# Reading a minibinder interface on the putative N-acetyltransferase YjcF

The starting design is an 84-residue minibinder that lays its third and fourth helices against a mostly helical face of YjcF, a putative N-acetyltransferase from Pseudomonadota. Every structure and outcome here is a model's prediction, not an experimental measurement.

Target sequence: MNAARPAVEVSVVRTLDQLPQIYALRGIVYMGEQDCPFEEEFDGNDLSGATHLVARIGREPVGAIRIRWFAGFAKLERAAVLRRYRESGVAHALWSASAAIAARKGYRFVLGHIEPRLLGFWERCAGFRLREGRPPFRFSDRDYVEVIAELPACADAVTLNAPPLVLLRPEGAWDVAGVLDDSVARDARVRGAA

Starting binder: MTLKEIFKLLEDKQFEKVRKSRPKVSEAISREKSKYINDPEKQRYLFLLQILVMIFSEYPEYLTEEQKEKLLKIMREVQKIFSS

A model of the two together, with the target as the first chain:
Amino acid sequence: MNAARPAVEVSVVRTLDQLPQIYALRGIVYMGEQDCPFEEEFDGNDLSGATHLVARIGREPVGAIRIRWFAGFAKLERAAVLRRYRESGVAHALWSASAAIAARKGYRFVLGHIEPRLLGFWERCAGFRLREGRPPFRFSDRDYVEVIAELPACADAVTLNAPPLVLLRPEGAWDVAGVLDDSVARDARVRGAA
Amino acid sequence: MTLKEIFKLLEDKQFEKVRKSRPKVSEAISREKSKYINDPEKQRYLFLLQILVMIFSEYPEYLTEEQKEKLLKIMREVQKIFSS
């Protein structure tokens, strides 16, 4: 068979209508496959200090991941890919987009907590390595190990010295003029007319 | 439409009917959320019901029979909360 594979597109969740799609994907994987109780799946970390990514094939949401931001590292959580698409590069696309956002924020380290059985997969997919000196632990009736990936330094990271309008742009879209950039042009027309 | 009718449709695996009735289902759940605005536990279970409706109406072809049964067990926990 020589059929072309559809491209995986990853985007940052920026609207309320996208969140139910993320929750459904996680529900299928964590509640429907892994028996995670819903109170533990929806753990309070989805709104405060979180970035959500959704992966699509065509127009269909097929995967999701949550990023949380700590001092000096980003943490990847709640990776969920529909079973049908687990051999279609979705996890790698979610990782690549997460790593790119983390690097553009100046992060050098990405942390994960994964079941030991997935260590080989995440090593191949993302270059995660078991973090030495960190004990394994349990929650939600499963064992976890801590893994870490180092990111290359990003020369164009959005730092404290970034131009103000870049700081106003949506998460992950720092190179593209946004609605607030457009408001500067509107304001210049108003003041110019005065 | 009532929560009782939603639970029956899901239990009977009439997912296409749920999909076709999504505006009425969504409205019914919203009315229950308003009724229980000051009850955090029921709010959480109504949120869970919204997720289950989305899964079964939009993603039924992605679920094995085992996954459907696991999610229906969760739906029955929601049903217990609203049965008395």

Along helix 3, binder Y45, F47, L48 and I51 cover the target's aromatic patch of Y23, F38 and F42. Binder I55 and Y59 meet target A24 and I28, and binder Y62 reaches the target loop carrying L82, R84 and Y85. Helix 4 runs past target M31 to D35. Each variant is built on and compared with the reference, the best design so far.

## 1. I55S+L71T

Binder I55, in helix 3, rests on target A24, G27 and I28; binder L71, in helix 4, covers target M31 and G32. Following I55S+L71T, the binder is predicted to bind far more weakly. No reliable placement emerges. Small polar side chains probably leave this nonpolar surface poorly covered, though neither swap can be blamed alone.

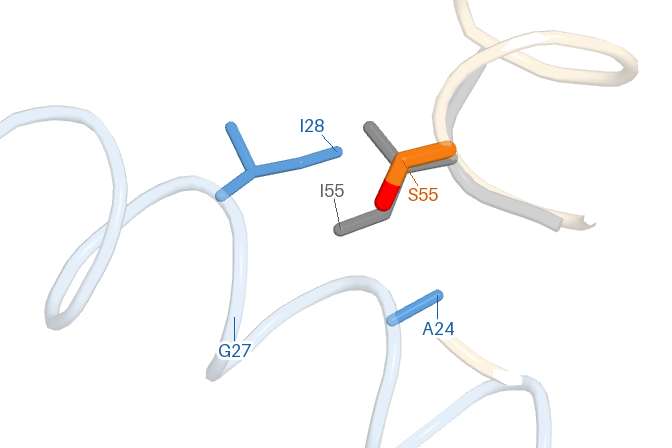
I55S beside target A24, G27 and I28, with the old side chain gray, the new one orange and target residues blue. Throughout, dashed lines are the polar contacts of just the one model drawn; the text goes by what most predictions agree on, which may be fewer bonds.

## 2. R44V

Binder R44, in helix 3, only grazes target F38 and E39. The R44V change badly hurts predicted binding. The model cannot settle on a binding mode, and such light contacts don't explain so large a loss.

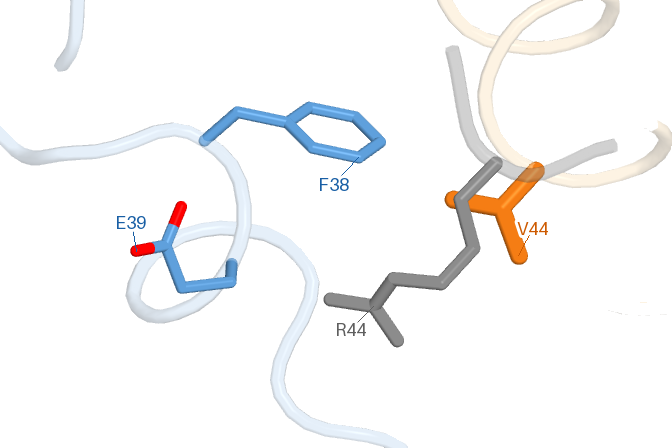
R44V with target F38 and E39.

## 3. I55W

This swap enlarges binder I55, over target A24, G27 and I28. In the model, I55W renders the binder much less sticky toward the target. Its position becomes uncertain. Alanine and glycine let helices approach closely, so I suspect there is no room for an indole.

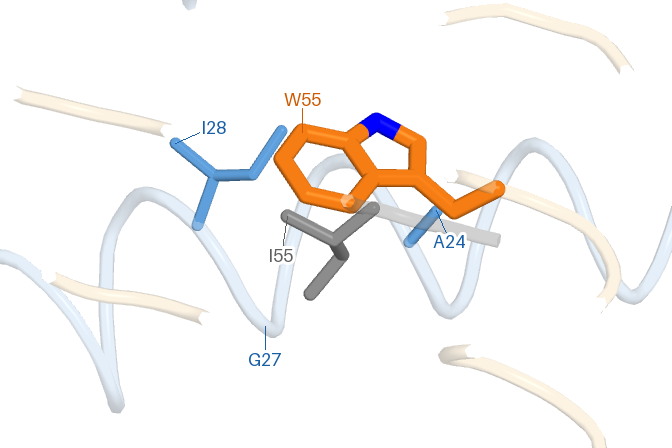
I55W with target A24, G27 and I28.

## 4. Y45V

Binder Y45, in helix 3, leans on target F38. For Y45V, the computed call is worse. Valine keeps no consistent contact with the target, presumably because it is too short to reach that ring.

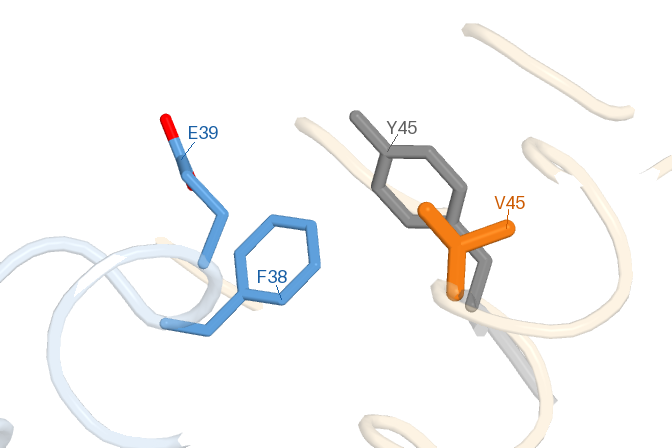
Y45V with target F38 and E39.

## 5. Y62L

Binder Y62, at the end of helix 3, lies against target L82, R84 and Y85. Introducing Y62L decreases predicted affinity. Leucine holds target L82 and R84 but loses Y85. Elsewhere, binder Y59 gains target P61, while binder Q67 loosens against target E33. The likely cost is giving up an aromatic contact with too little in return.

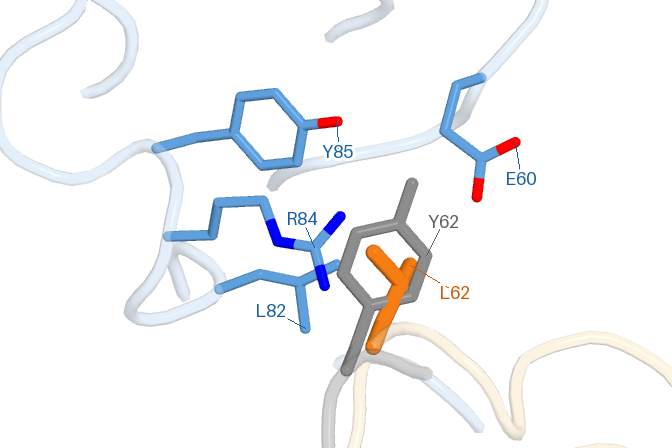
Y62L with target E60, L82, R84 and Y85.

## 6. L48I

Binder L48, in helix 3, touches target M31 and F38. I'd call L48I a winner for predicted binding, and it becomes the reference. Isoleucine trades target M31 for F42 while keeping F38, and binder R44 gains a hydrogen bond to the backbone of target E39. The side chains are isomers, so branching nearer the backbone may simply fit the aromatic patch better.

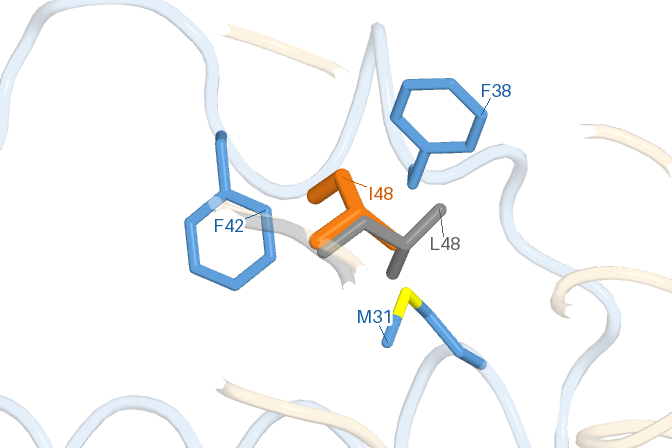
L48I with target M31, F38 and F42.

## 7. M54V+Y59F

In helix 3, binder M54 meets target P20, Q21 and A24, and binder Y59 meets target A24, L25 and I28. Following M54V+Y59F, the binder is expected to bind more strongly, and both swaps carry forward. The valine lets go of target Q21, while the phenylalanine keeps the tyrosine's partners and adds target P61. Shedding a hydroxyl could suit this greasy site, but the swaps' contributions aren't separated.

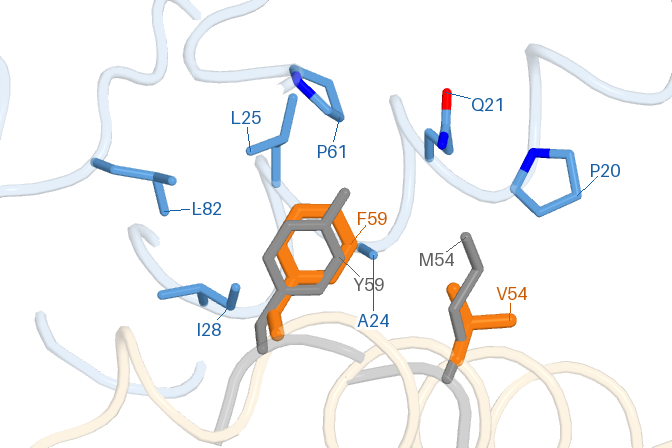
M54V+Y59F with target P20, Q21, A24, L25, I28, P61 and L82.

## 8. Q67V

Binder Q67, in helix 4, sits against target G32 and E33 and hydrogen-bonds to the latter. The Q67V change helps modelled binding and joins the reference. Valine keeps both neighbours without the hydrogen bond. Binder E58 gains a hydrogen bond to target Q21, while binder K70 loses its hold on target G32 and the E33 backbone. Perhaps compact packing is worth more here than a flexible polar link that competes with water.

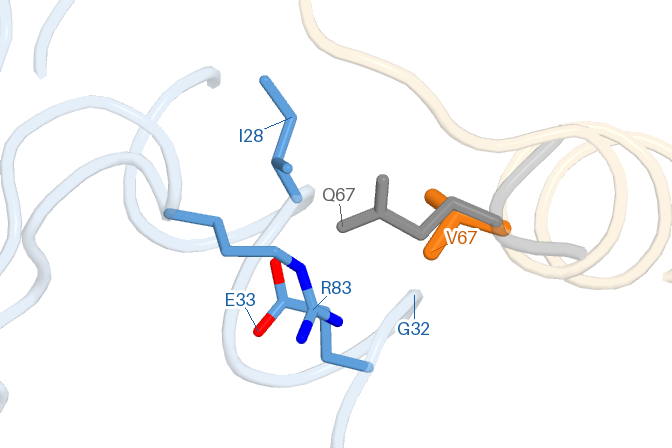
Q67V with target I28, G32, E33 and R83.

## 9. F59V

Binder F59 nestles among target A24, L25, I28, P61 and L82. F59V leaves the binder far less sticky in the prediction. No trustworthy docked arrangement remains. The ring bridges the target's helix, strand and loop, a gap valine probably cannot fill.

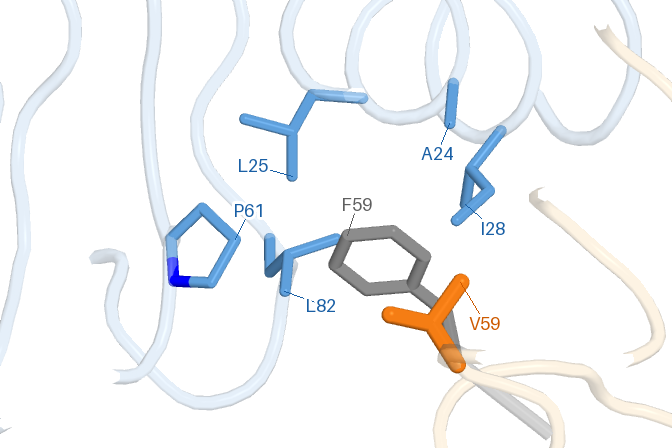
F59V with target A24, L25, I28, P61 and L82.

## 10. F47I

Binder F47, in helix 3, presses against target Y23 and F42. On F47I, the model's verdict is worse. Isoleucine merely brushes target F38. Binder I51 picks up that ring, but binder Y45, I48 and F59 lose target F38, F42 and L82, respectively. I infer that the phenylalanine helps seat the whole helix.

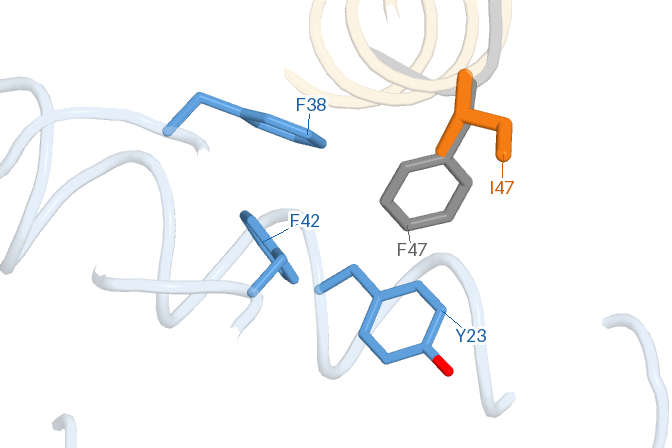
F47I with target Y23, F38 and F42.

## 11. Y62E+E77I

Binder Y62 covers target L82, R84 and Y85, while binder E77, in helix 4, hardly reaches target F38. Introducing Y62E+E77I leaves computed affinity about unchanged, so the reference stays. The isoleucine finds no lasting partner. The glutamate loses target Y85 but forms a salt bridge with target R84, which may compensate. Binder E61 also loses both its backbone hydrogen bond to target R84 and a like-charge approach to target E60, so several effects could cancel.

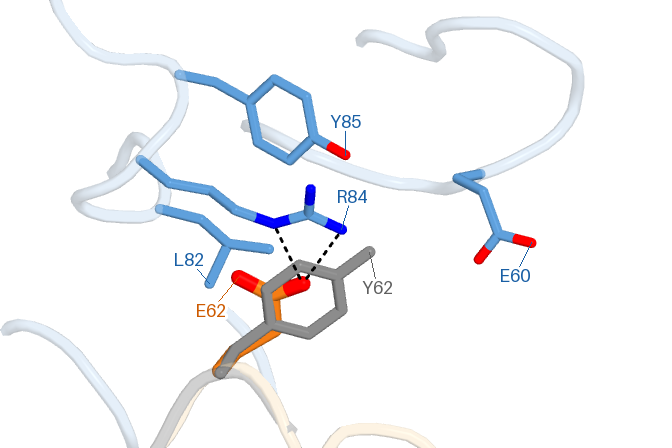
Y62E with target E60, L82, R84 and Y85.

## 12. R44F+I48F

Binder R44 now lies along target F38 and E39, and binder I48 against target F38 and F42. I'd call R44F+I48F a heavy loser for predicted binding. Yet both rings make contact: binder F44 with target F38, E39 and F42, and binder F48 with target M31 and F38. Crowding is plausible, as is losing a positive charge near target E39, which would also fit R44V. The contacts alone don't decide it.

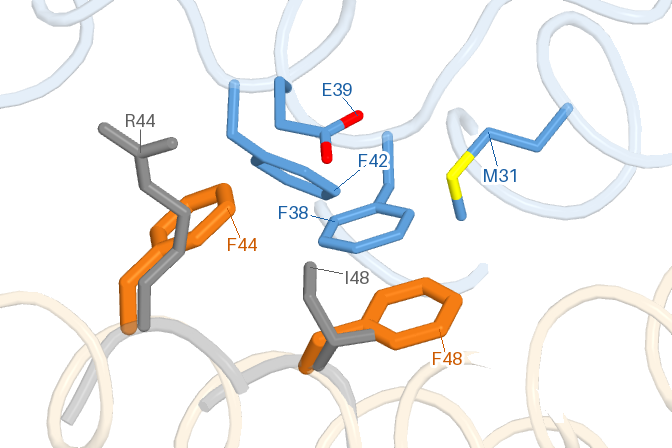
R44F+I48F with target M31, F38, E39 and F42.

## 13. Y62F

This swap removes the hydroxyl from binder Y62, beside target L82, R84 and Y85. Following Y62F, the binder is predicted to bind about as strongly as before, and the reference keeps tyrosine. Phenylalanine retains the same partners. Set beside Y62L, this suggests the ring matters more than the hydroxyl.

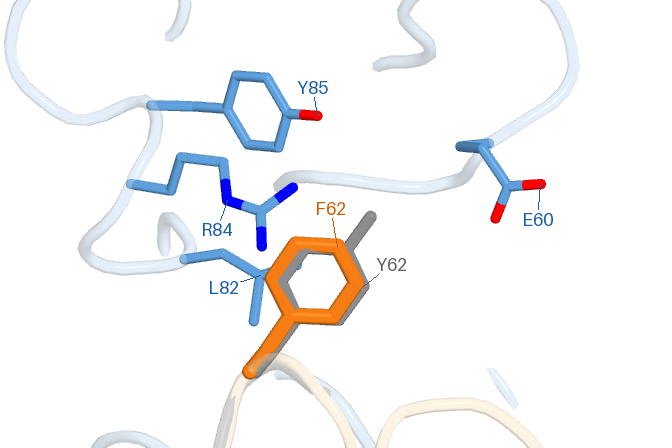
Y62F with target E60, L82, R84 and Y85.

## 14. F59L+L63H

Binder F59 spans target A24, L25, I28, P61 and L82, and binder L63, in the loop after helix 3, also touches that I28. The F59L+L63H change severely hurts computed binding. The new leucine keeps only target I28, which the histidine just skims. Despite some gains elsewhere, binder V54 leaves target P20, and hydrogen bonds to target Q21 and R84 disappear. The hydrophobic cluster seems to loosen, through either swap or both.

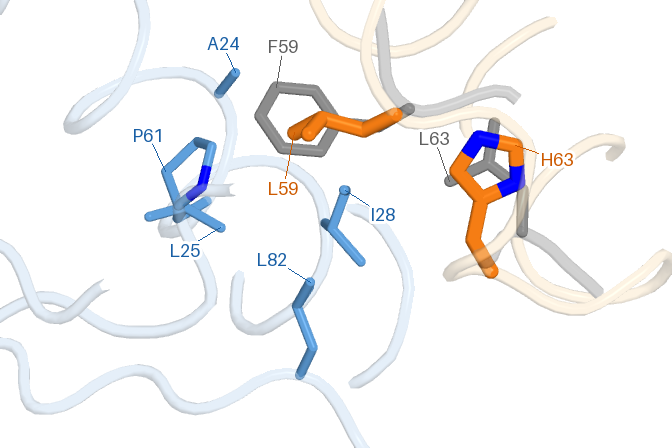
F59L+L63H with target A24, L25, I28, P61 and L82.

## 15. V54F

Binder V54 sits on target P20 and A24. As modelled, V54F makes the binder neither appreciably more nor less sticky, so valine stays. The ring adds target Q21 and binder K70 regains target G32, but binder E58 loses its hydrogen bond to target Q21. This position apparently has room for different sizes.

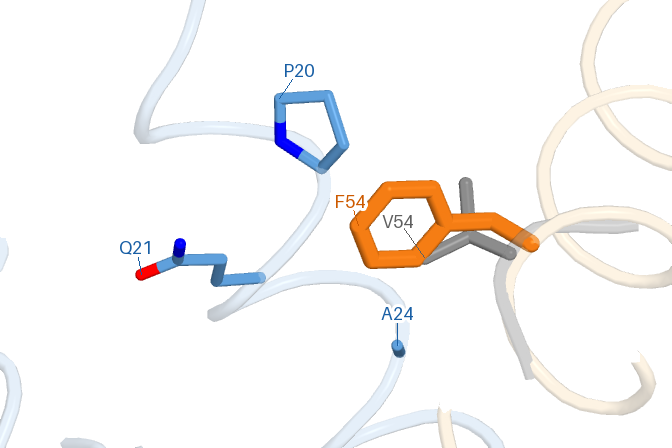
V54F with target P20, Q21 and A24.

## The best design and what YjcF wants

The best design is variant 8, carrying L48I+M54V+Y59F+Q67V. It is predicted to bind far better than the start, with a confidently modelled interface.

Final binder: MTLKEIFKLLEDKQFEKVRKSRPKVSEAISREKSKYINDPEKQRYLFILQILVVIFSEFPEYLTEEVKEKLLKIMREVQKIFSS

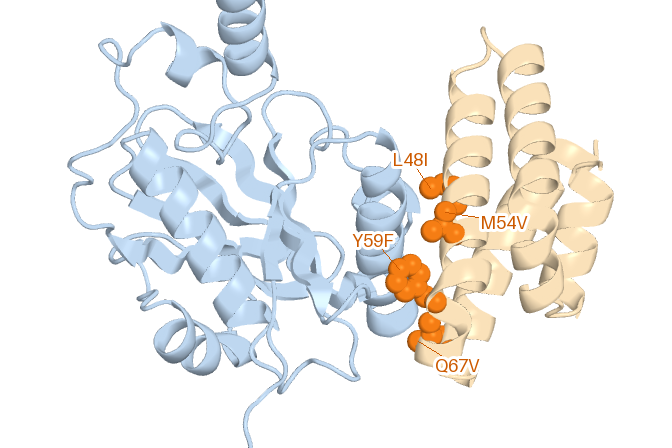
The final complex, with the target pale blue, the binder pale orange and side chains that differ from the start as orange spheres.

The predictions favor a closely fitted hydrophobic face on helix 3. At its centre, they favor binder I55 over target A24, G27 and I28, and binder F59 reaching from that helix to target P61 and L82. The target's aromatic patch is best served by rings at binder 45 and 47, isoleucine at 48 and arginine at 44. On helix 4, valine is preferred to glutamine at 67.

Binder 54 is more forgiving, accepting valine or phenylalanine. Binder 62 takes tyrosine or phenylalanine, and possibly glutamate paired with target R84, but fares worse with leucine.

The predictions argue against replacing the binder's rings at 45, 47 or 59 with smaller aliphatic side chains, putting tryptophan at 55, or giving up R44. Variants that put polar residues into the binder's nonpolar positions 55, 63 and 71 also fare badly, though these appear only as paired swaps. Throughout, the predictions reward shape matched to the site over added bulk or hydrophobicity alone.